# Fitting a nanobody to an Acinetobacter DUF5082 protein

This mostly helical site on an Acinetobacter DUF5082 domain-containing protein posed a mixed chemical problem. Hydrophobic side chains lay among charged ones, beside an acidic loop, so a binder had to cover greasy surface without stranding polar groups.

Target sequence: MSITKNQLHDRIKDLQVRAYNISEKLNNAGNKEYQSNLFIHSTGNDERMDYGVDSAWYAKLSNKNESVRDNLEVIYRTLIDNDYSDNELKILSDKLDHYTQELTAIEQEYHR

Starting nanobody: EVQLVESGGGLVQAGGSLRLSCVASGIILEGNIMAWYRQPPGNERDWVATIFSENTNYADSVKGRFTVSRDNAKNTLYLQMNSLEPEDTATYYCWDLDNQIWGQGTLVTVSS

All structures and binding outcomes here were computed, not measured. Numbering runs sequentially along each chain and follows no antibody scheme. Every edit was made to the binder, and the parent means the best design up to that point.

## 1. Asn57Glu

Asn57, in CDR2, hydrogen-bonded to target Asn82 and the backbones of Arg77 and Ile80. Variant and parent were predicted to bind about equally, so the parent stayed. Glutamate kept only the Asn82 bond and sat near the like-charged target Asp81, at no evident cost.

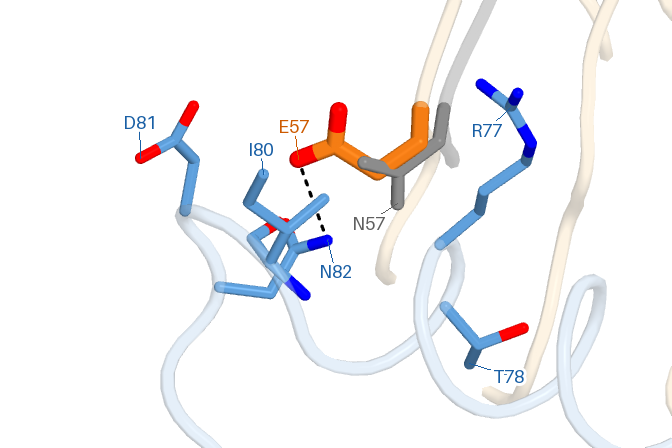
Asn57Glu, with the old side chain gray, the new orange, and target residues including Arg77, Asp81 and Asn82 blue. Only one of the repeated predictions is pictured each time, with dashes for its possible hydrogen bonds; the discussion ignores those that don't recur across predictions.

## 2. Asn57Asp

The same asparagine, bonded to target Arg77, Ile80 and Asn82, became aspartate. This was a predicted regression and was dropped. No reliable pose emerged. The shorter acid may have been less able than glutamate to turn its charge away from target Asp81.

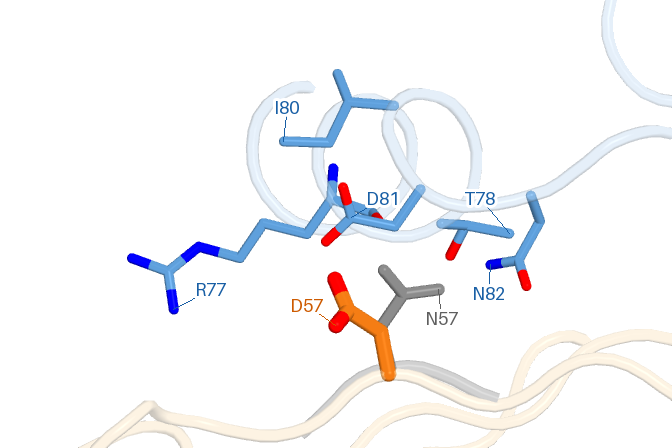
Asn57Asp near target Arg77, Asp81 and Asn82.

## 3. Thr50Asp

Thr50, in CDR2, only grazed target Val74 and Thr78. Modelled binding was essentially unaffected, and the edit was left behind. Aspartate formed a salt bridge with target Arg77, and binder Gly31 gained a backbone hydrogen bond to target Lys95. Stripping water from the carboxylate may have offset these gains.

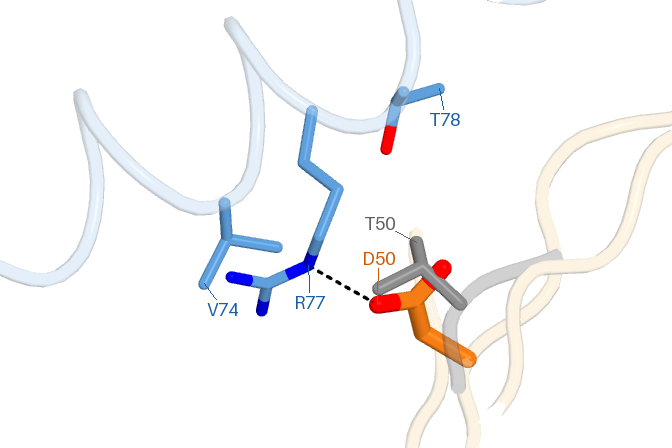
Thr50Asp with target Val74, Arg77 and Thr78.

## 4. Thr56Ser

Thr56, in CDR2, brushed target Asn82. Serine was predicted to beat the parent and was carried forward. It remained just as peripheral. The bond from binder Gly31 to target Lys95 appeared again, but it had brought no gain in design 3, so the contacts left this result unexplained.

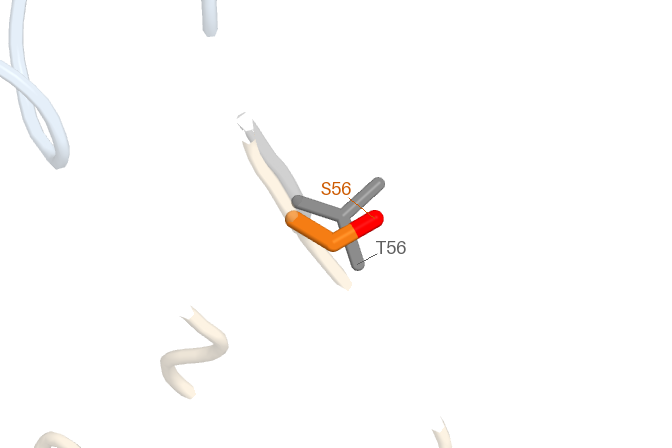
Thr56Ser, with no target residue near enough to draw.

## 5. Phe52Asp/Asp98Tyr

Phe52, in CDR2, lay against target Thr78, Tyr84, Glu88, Ile91 and Leu92, while Asp98, in CDR3, formed a salt bridge with target Lys95. The variant was predicted to bind far more weakly than the parent and was discarded. It could not be placed reliably. Losing the ring, the salt bridge or both could have been responsible.

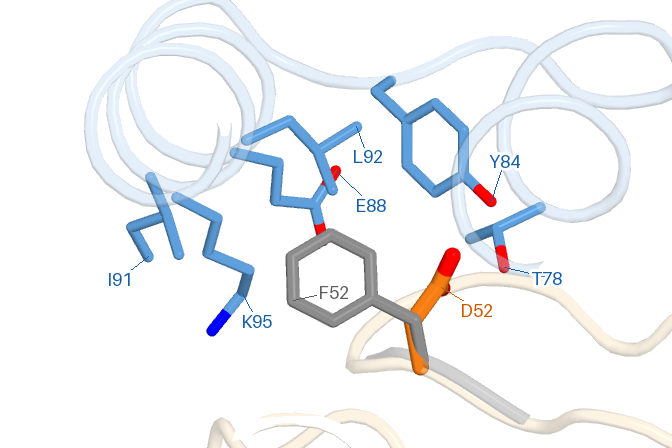
Phe52Asp laid onto the earlier pose, near target Tyr84, Glu88 and Leu92.

## 6. Asn55Lys/Asn57Ser

Asn55, in CDR2, rested on target Asn82 and Tyr84 and bonded to the Asp83 backbone. Asn57 bonded to target Asn82 and the Arg77 backbone. The pair was a computed improvement and became the parent.

Lysine kept the old contacts and added a salt bridge to target Glu88. Serine kept its predecessor's bonds and added one to target Asp81. A positive charge and a small hydroxyl plausibly suited this acidic region, though neither edit was tested alone.

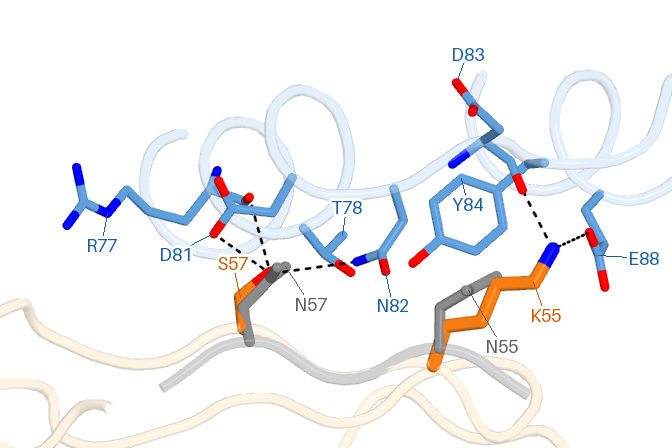
Asn55Lys/Asn57Ser with target Asp81, Asn82, Tyr84 and Glu88.

## 7. Phe52Thr

In this parent, Phe52 contacted target Tyr84, Ile91 and Leu92. Threonine greatly diminished predicted binding and was rejected. It reached only target Thr78, and binder Ser53 lost its hydrogen bond to target Glu88. The small side chain probably could not span the hydrophobic patch.

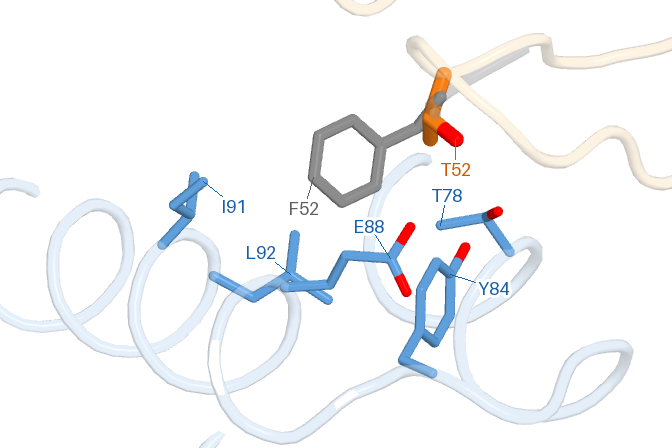
Phe52Thr with target Thr78, Tyr84, Ile91 and Leu92.

## 8. Ile33Leu/Glu54Thr/Tyr58Phe

Ile33, in CDR1, leaned on target Lys95. In CDR2, Glu54 had no lasting contact and Tyr58 skimmed target Asp81. This design won on predicted binding and replaced the parent.

Leucine extended the packing to target Ile75 and Thr78, while the other edited residues stayed peripheral. Binder Phe52 regained target Thr78, and binder Gln100 bonded to target Tyr99. Leucine's different branching may have fitted the helix better, but its contribution was not isolated.

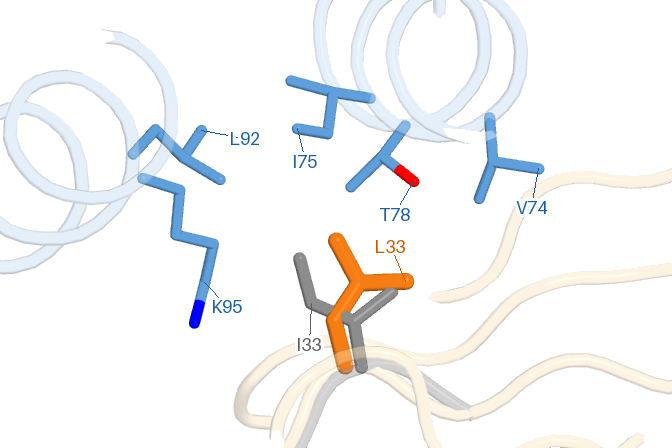
Ile33Leu with target Ile75, Thr78 and Lys95.

## 9. Phe52Val

Phe52 now covered target Thr78, Tyr84, Glu88, Ile91 and Leu92. The valine variant was modelled as binding far more weakly, so the parent stood. Of that patch, valine retained only Ile91, suggesting that hydrophobicity without reach was insufficient.

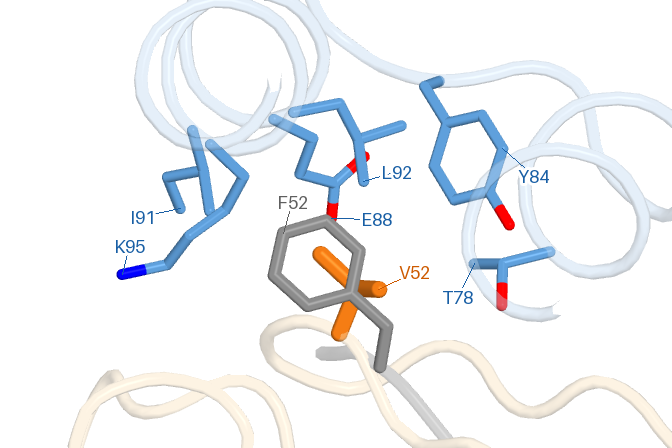
Phe52Val with target Tyr84, Ile91 and Leu92.

## 10. Phe52Lys

Lysine replaced the same ring, beside target Glu88 and Leu92. The prediction was a large regression, and phenylalanine stayed. Lysine merely grazed target Thr78 and Tyr84 and formed no salt bridge with Glu88, which also lost its contacts with binder Ser53. A flexible, charged chain apparently could not replace a flat aromatic face.

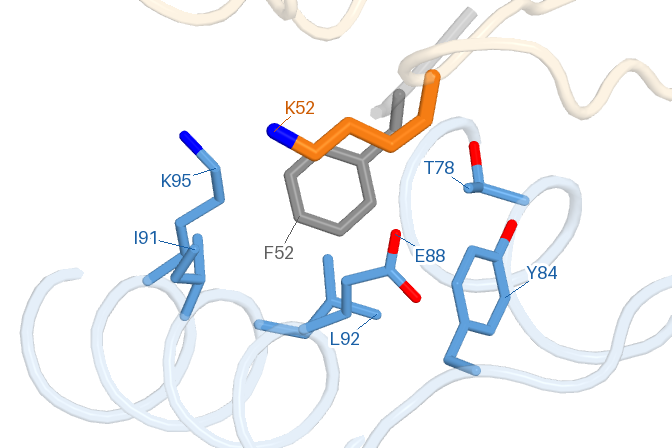
Phe52Lys with target Thr78, Tyr84 and Glu88.

## 11. Leu97Tyr/Asp98Gln

In CDR3, Leu97 nestled against target Asn71, Val74 and Ile75, and Asp98 paired with target Lys95. Computed binding fell sharply, and both edits were dropped. Tyrosine missed Ile75, while glutamine reduced the salt bridge to a hydrogen bond. Poorer packing, lost charge pairing or both may have mattered.

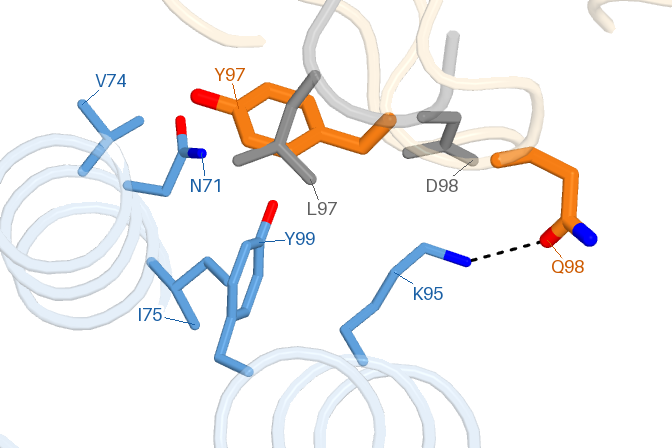
Leu97Tyr/Asp98Gln with target Asn71, Ile75 and Lys95.

## 12. Phe52Tyr/Lys55Phe/Ser57Arg

Phe52 occupied the patch around target Leu92, Lys55 touched target Asn82, Asp83 and Tyr84, and Ser57 touched target Arg77, Asp81 and Asn82. The design was predicted to lose heavily to the parent and was set aside.

The pose shifted. Binder Phe55 took over much of the hydrophobic patch, Tyr52 moved toward target Lys95, and Arg57 lay along the target loop without serine's hydrogen bonds. The added bulk may have forced CDR2 into a poorer fit.

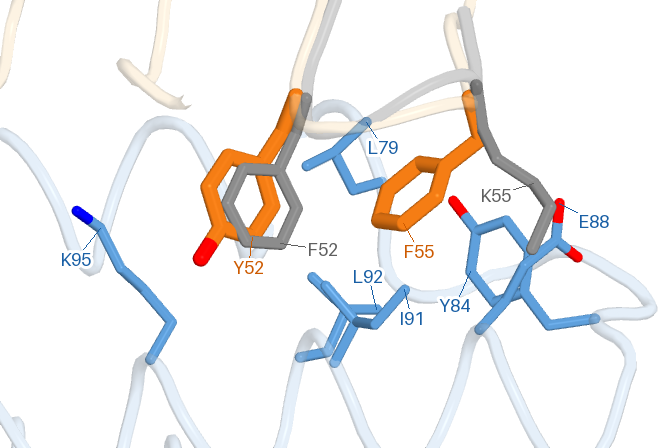
Phe52Tyr/Lys55Phe near target Tyr84, Ile91 and Leu92, with the old binder laid onto the new pose.

## 13. Leu33Tyr/Leu97Tyr

Leu33 touched target Ile75, Thr78 and Lys95, and Leu97 touched target Asn71, Val74 and Ile75. Expected binding was far weaker than the parent's, so both leucines remained.

Binder Tyr33 spread further and hydrogen-bonded to target Thr78. However, Tyr97 lost target Ile75, binder Phe52 lost target Thr78 and Glu88, and framework Trp47 left target Arg77. The larger rings probably made room at their neighbours' expense.

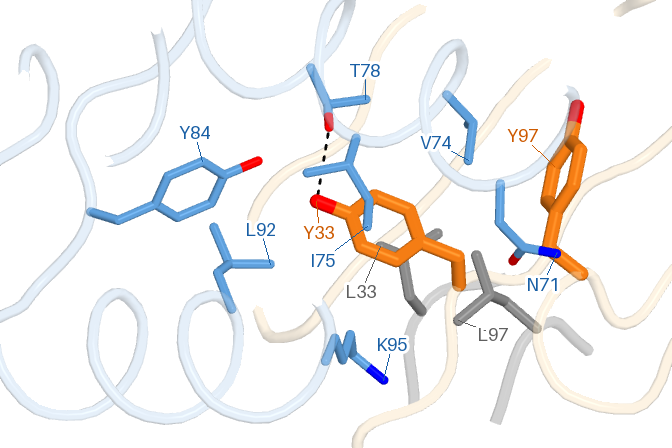
Leu33Tyr/Leu97Tyr with target Val74, Ile75 and Thr78.

## 14. Glu30Asp

Glu30, in CDR1, had no persistent target contact. Shortening it brought no real predicted change, and the parent was kept. Aspartate was equally unengaged, as might be expected outside the interface.

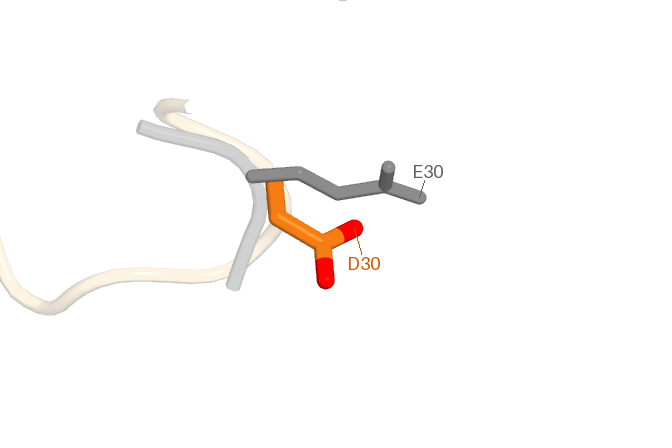
Glu30Asp, with no target residue near enough to draw.

## 15. Thr50Asn/Phe52Tyr/Phe58Tyr

Thr50 hydrogen-bonded to target Thr78, Phe52 covered its usual patch, and Phe58 brushed target Asp81. Modelled binding was about unchanged, and the edits were not adopted.

Asparagine kept the Thr78 bond and added one to the target Val74 backbone. Binder Tyr52 preserved most of the ring's packing and bonded to the target Glu88 backbone. Tyrosine therefore seemed tolerable there, at least in this combination.

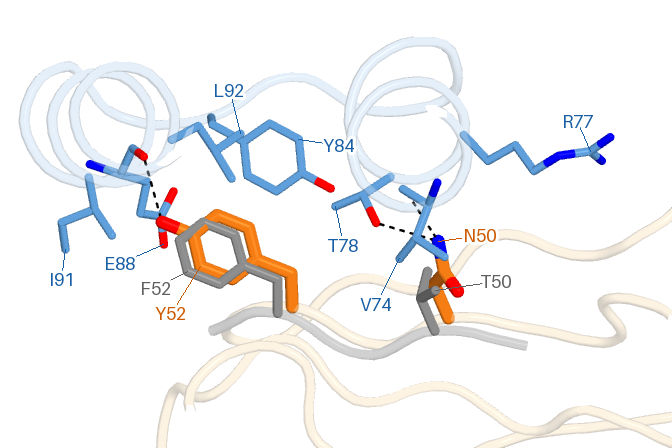
Thr50Asn/Phe52Tyr with target Val74, Thr78 and Glu88.

## 16. Phe52Asp/Ser53Asp

Phe52 and its CDR2 neighbour Ser53 both lay against target Glu88, with serine also hydrogen-bonding to it. This pair lost by a wide predicted margin and was discarded. Neither aspartate held a stable contact. Repulsion from Glu88 likely compounded the loss of aromatic packing.

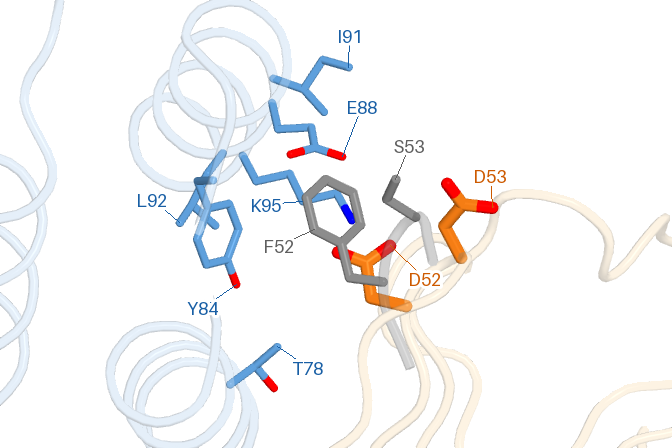
Phe52Asp/Ser53Asp with target Tyr84, Glu88 and Leu92.

## 17. Leu33His/Thr50Tyr/Trp95Tyr

Leu33 contacted target Ile75, Thr78 and Lys95, Thr50 bonded to target Thr78, and Trp95, in CDR3, grazed target Asn71. The variant was predicted to bind far more weakly, leaving the parent in place.

Binder His33 and Tyr95 made only glancing contacts. Tyr50 covered target Val74, Ile75 and Thr78, while binder Ser57 lost its bonds to target Arg77 and Asn82. Weaker CDR1 packing or crowding in CDR2 could have explained the loss.

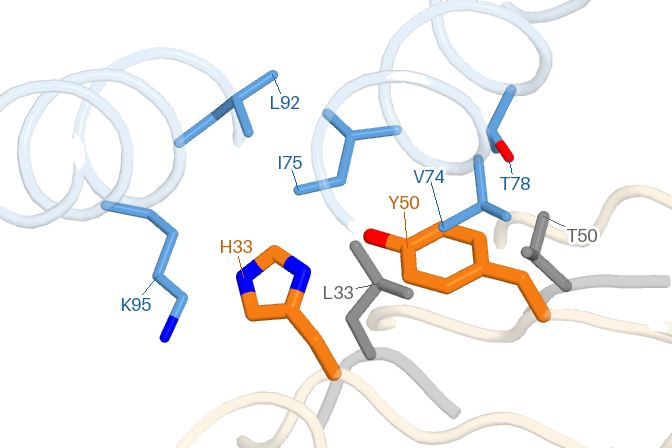
Leu33His/Thr50Tyr with target Val74, Ile75 and Thr78.

## The resulting design and the target's preferences

Design 8 was the best overall, carrying Ile33Leu/Glu54Thr/Asn55Lys/Thr56Ser/Asn57Ser/Tyr58Phe. Its predicted binding was far better than the starting nanobody's, with moderate confidence in the modelled interface.

Final sequence: EVQLVESGGGLVQAGGSLRLSCVASGIILEGNLMAWYRQPPGNERDWVATIFSTKSSFADSVKGRFTVSRDNAKNTLYLQMNSLEPEDTATYYCWDLDNQIWGQGTLVTVSS

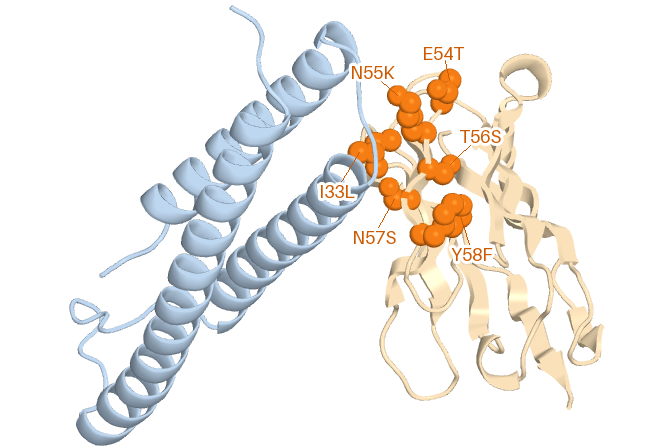
The final complex, with the target pale blue, the binder pale orange and changed side chains as orange spheres.

Most clearly, the predictions favored an aromatic ring at binder position 52, over target Tyr84, Ile91 and Leu92. They also favored leucines at binder positions 33 and 97 around target Ile75, aspartate at 98 opposite target Lys95, and serine at 53 beside target Glu88, although that evidence came from combined edits. Along the target's acidic loop, they favored binder Lys55 with Ser57, even though the lysine's salt bridge did not persist in the final model. Binder Ser56 was preferred for no clear structural reason.

The predictions argued against small or charged residues at binder position 52, and against combinations placing rings at 33 or 97 or extra bulk at 55 and 57. New contacts did not appear to compensate for disturbing the central aromatic and leucine packing.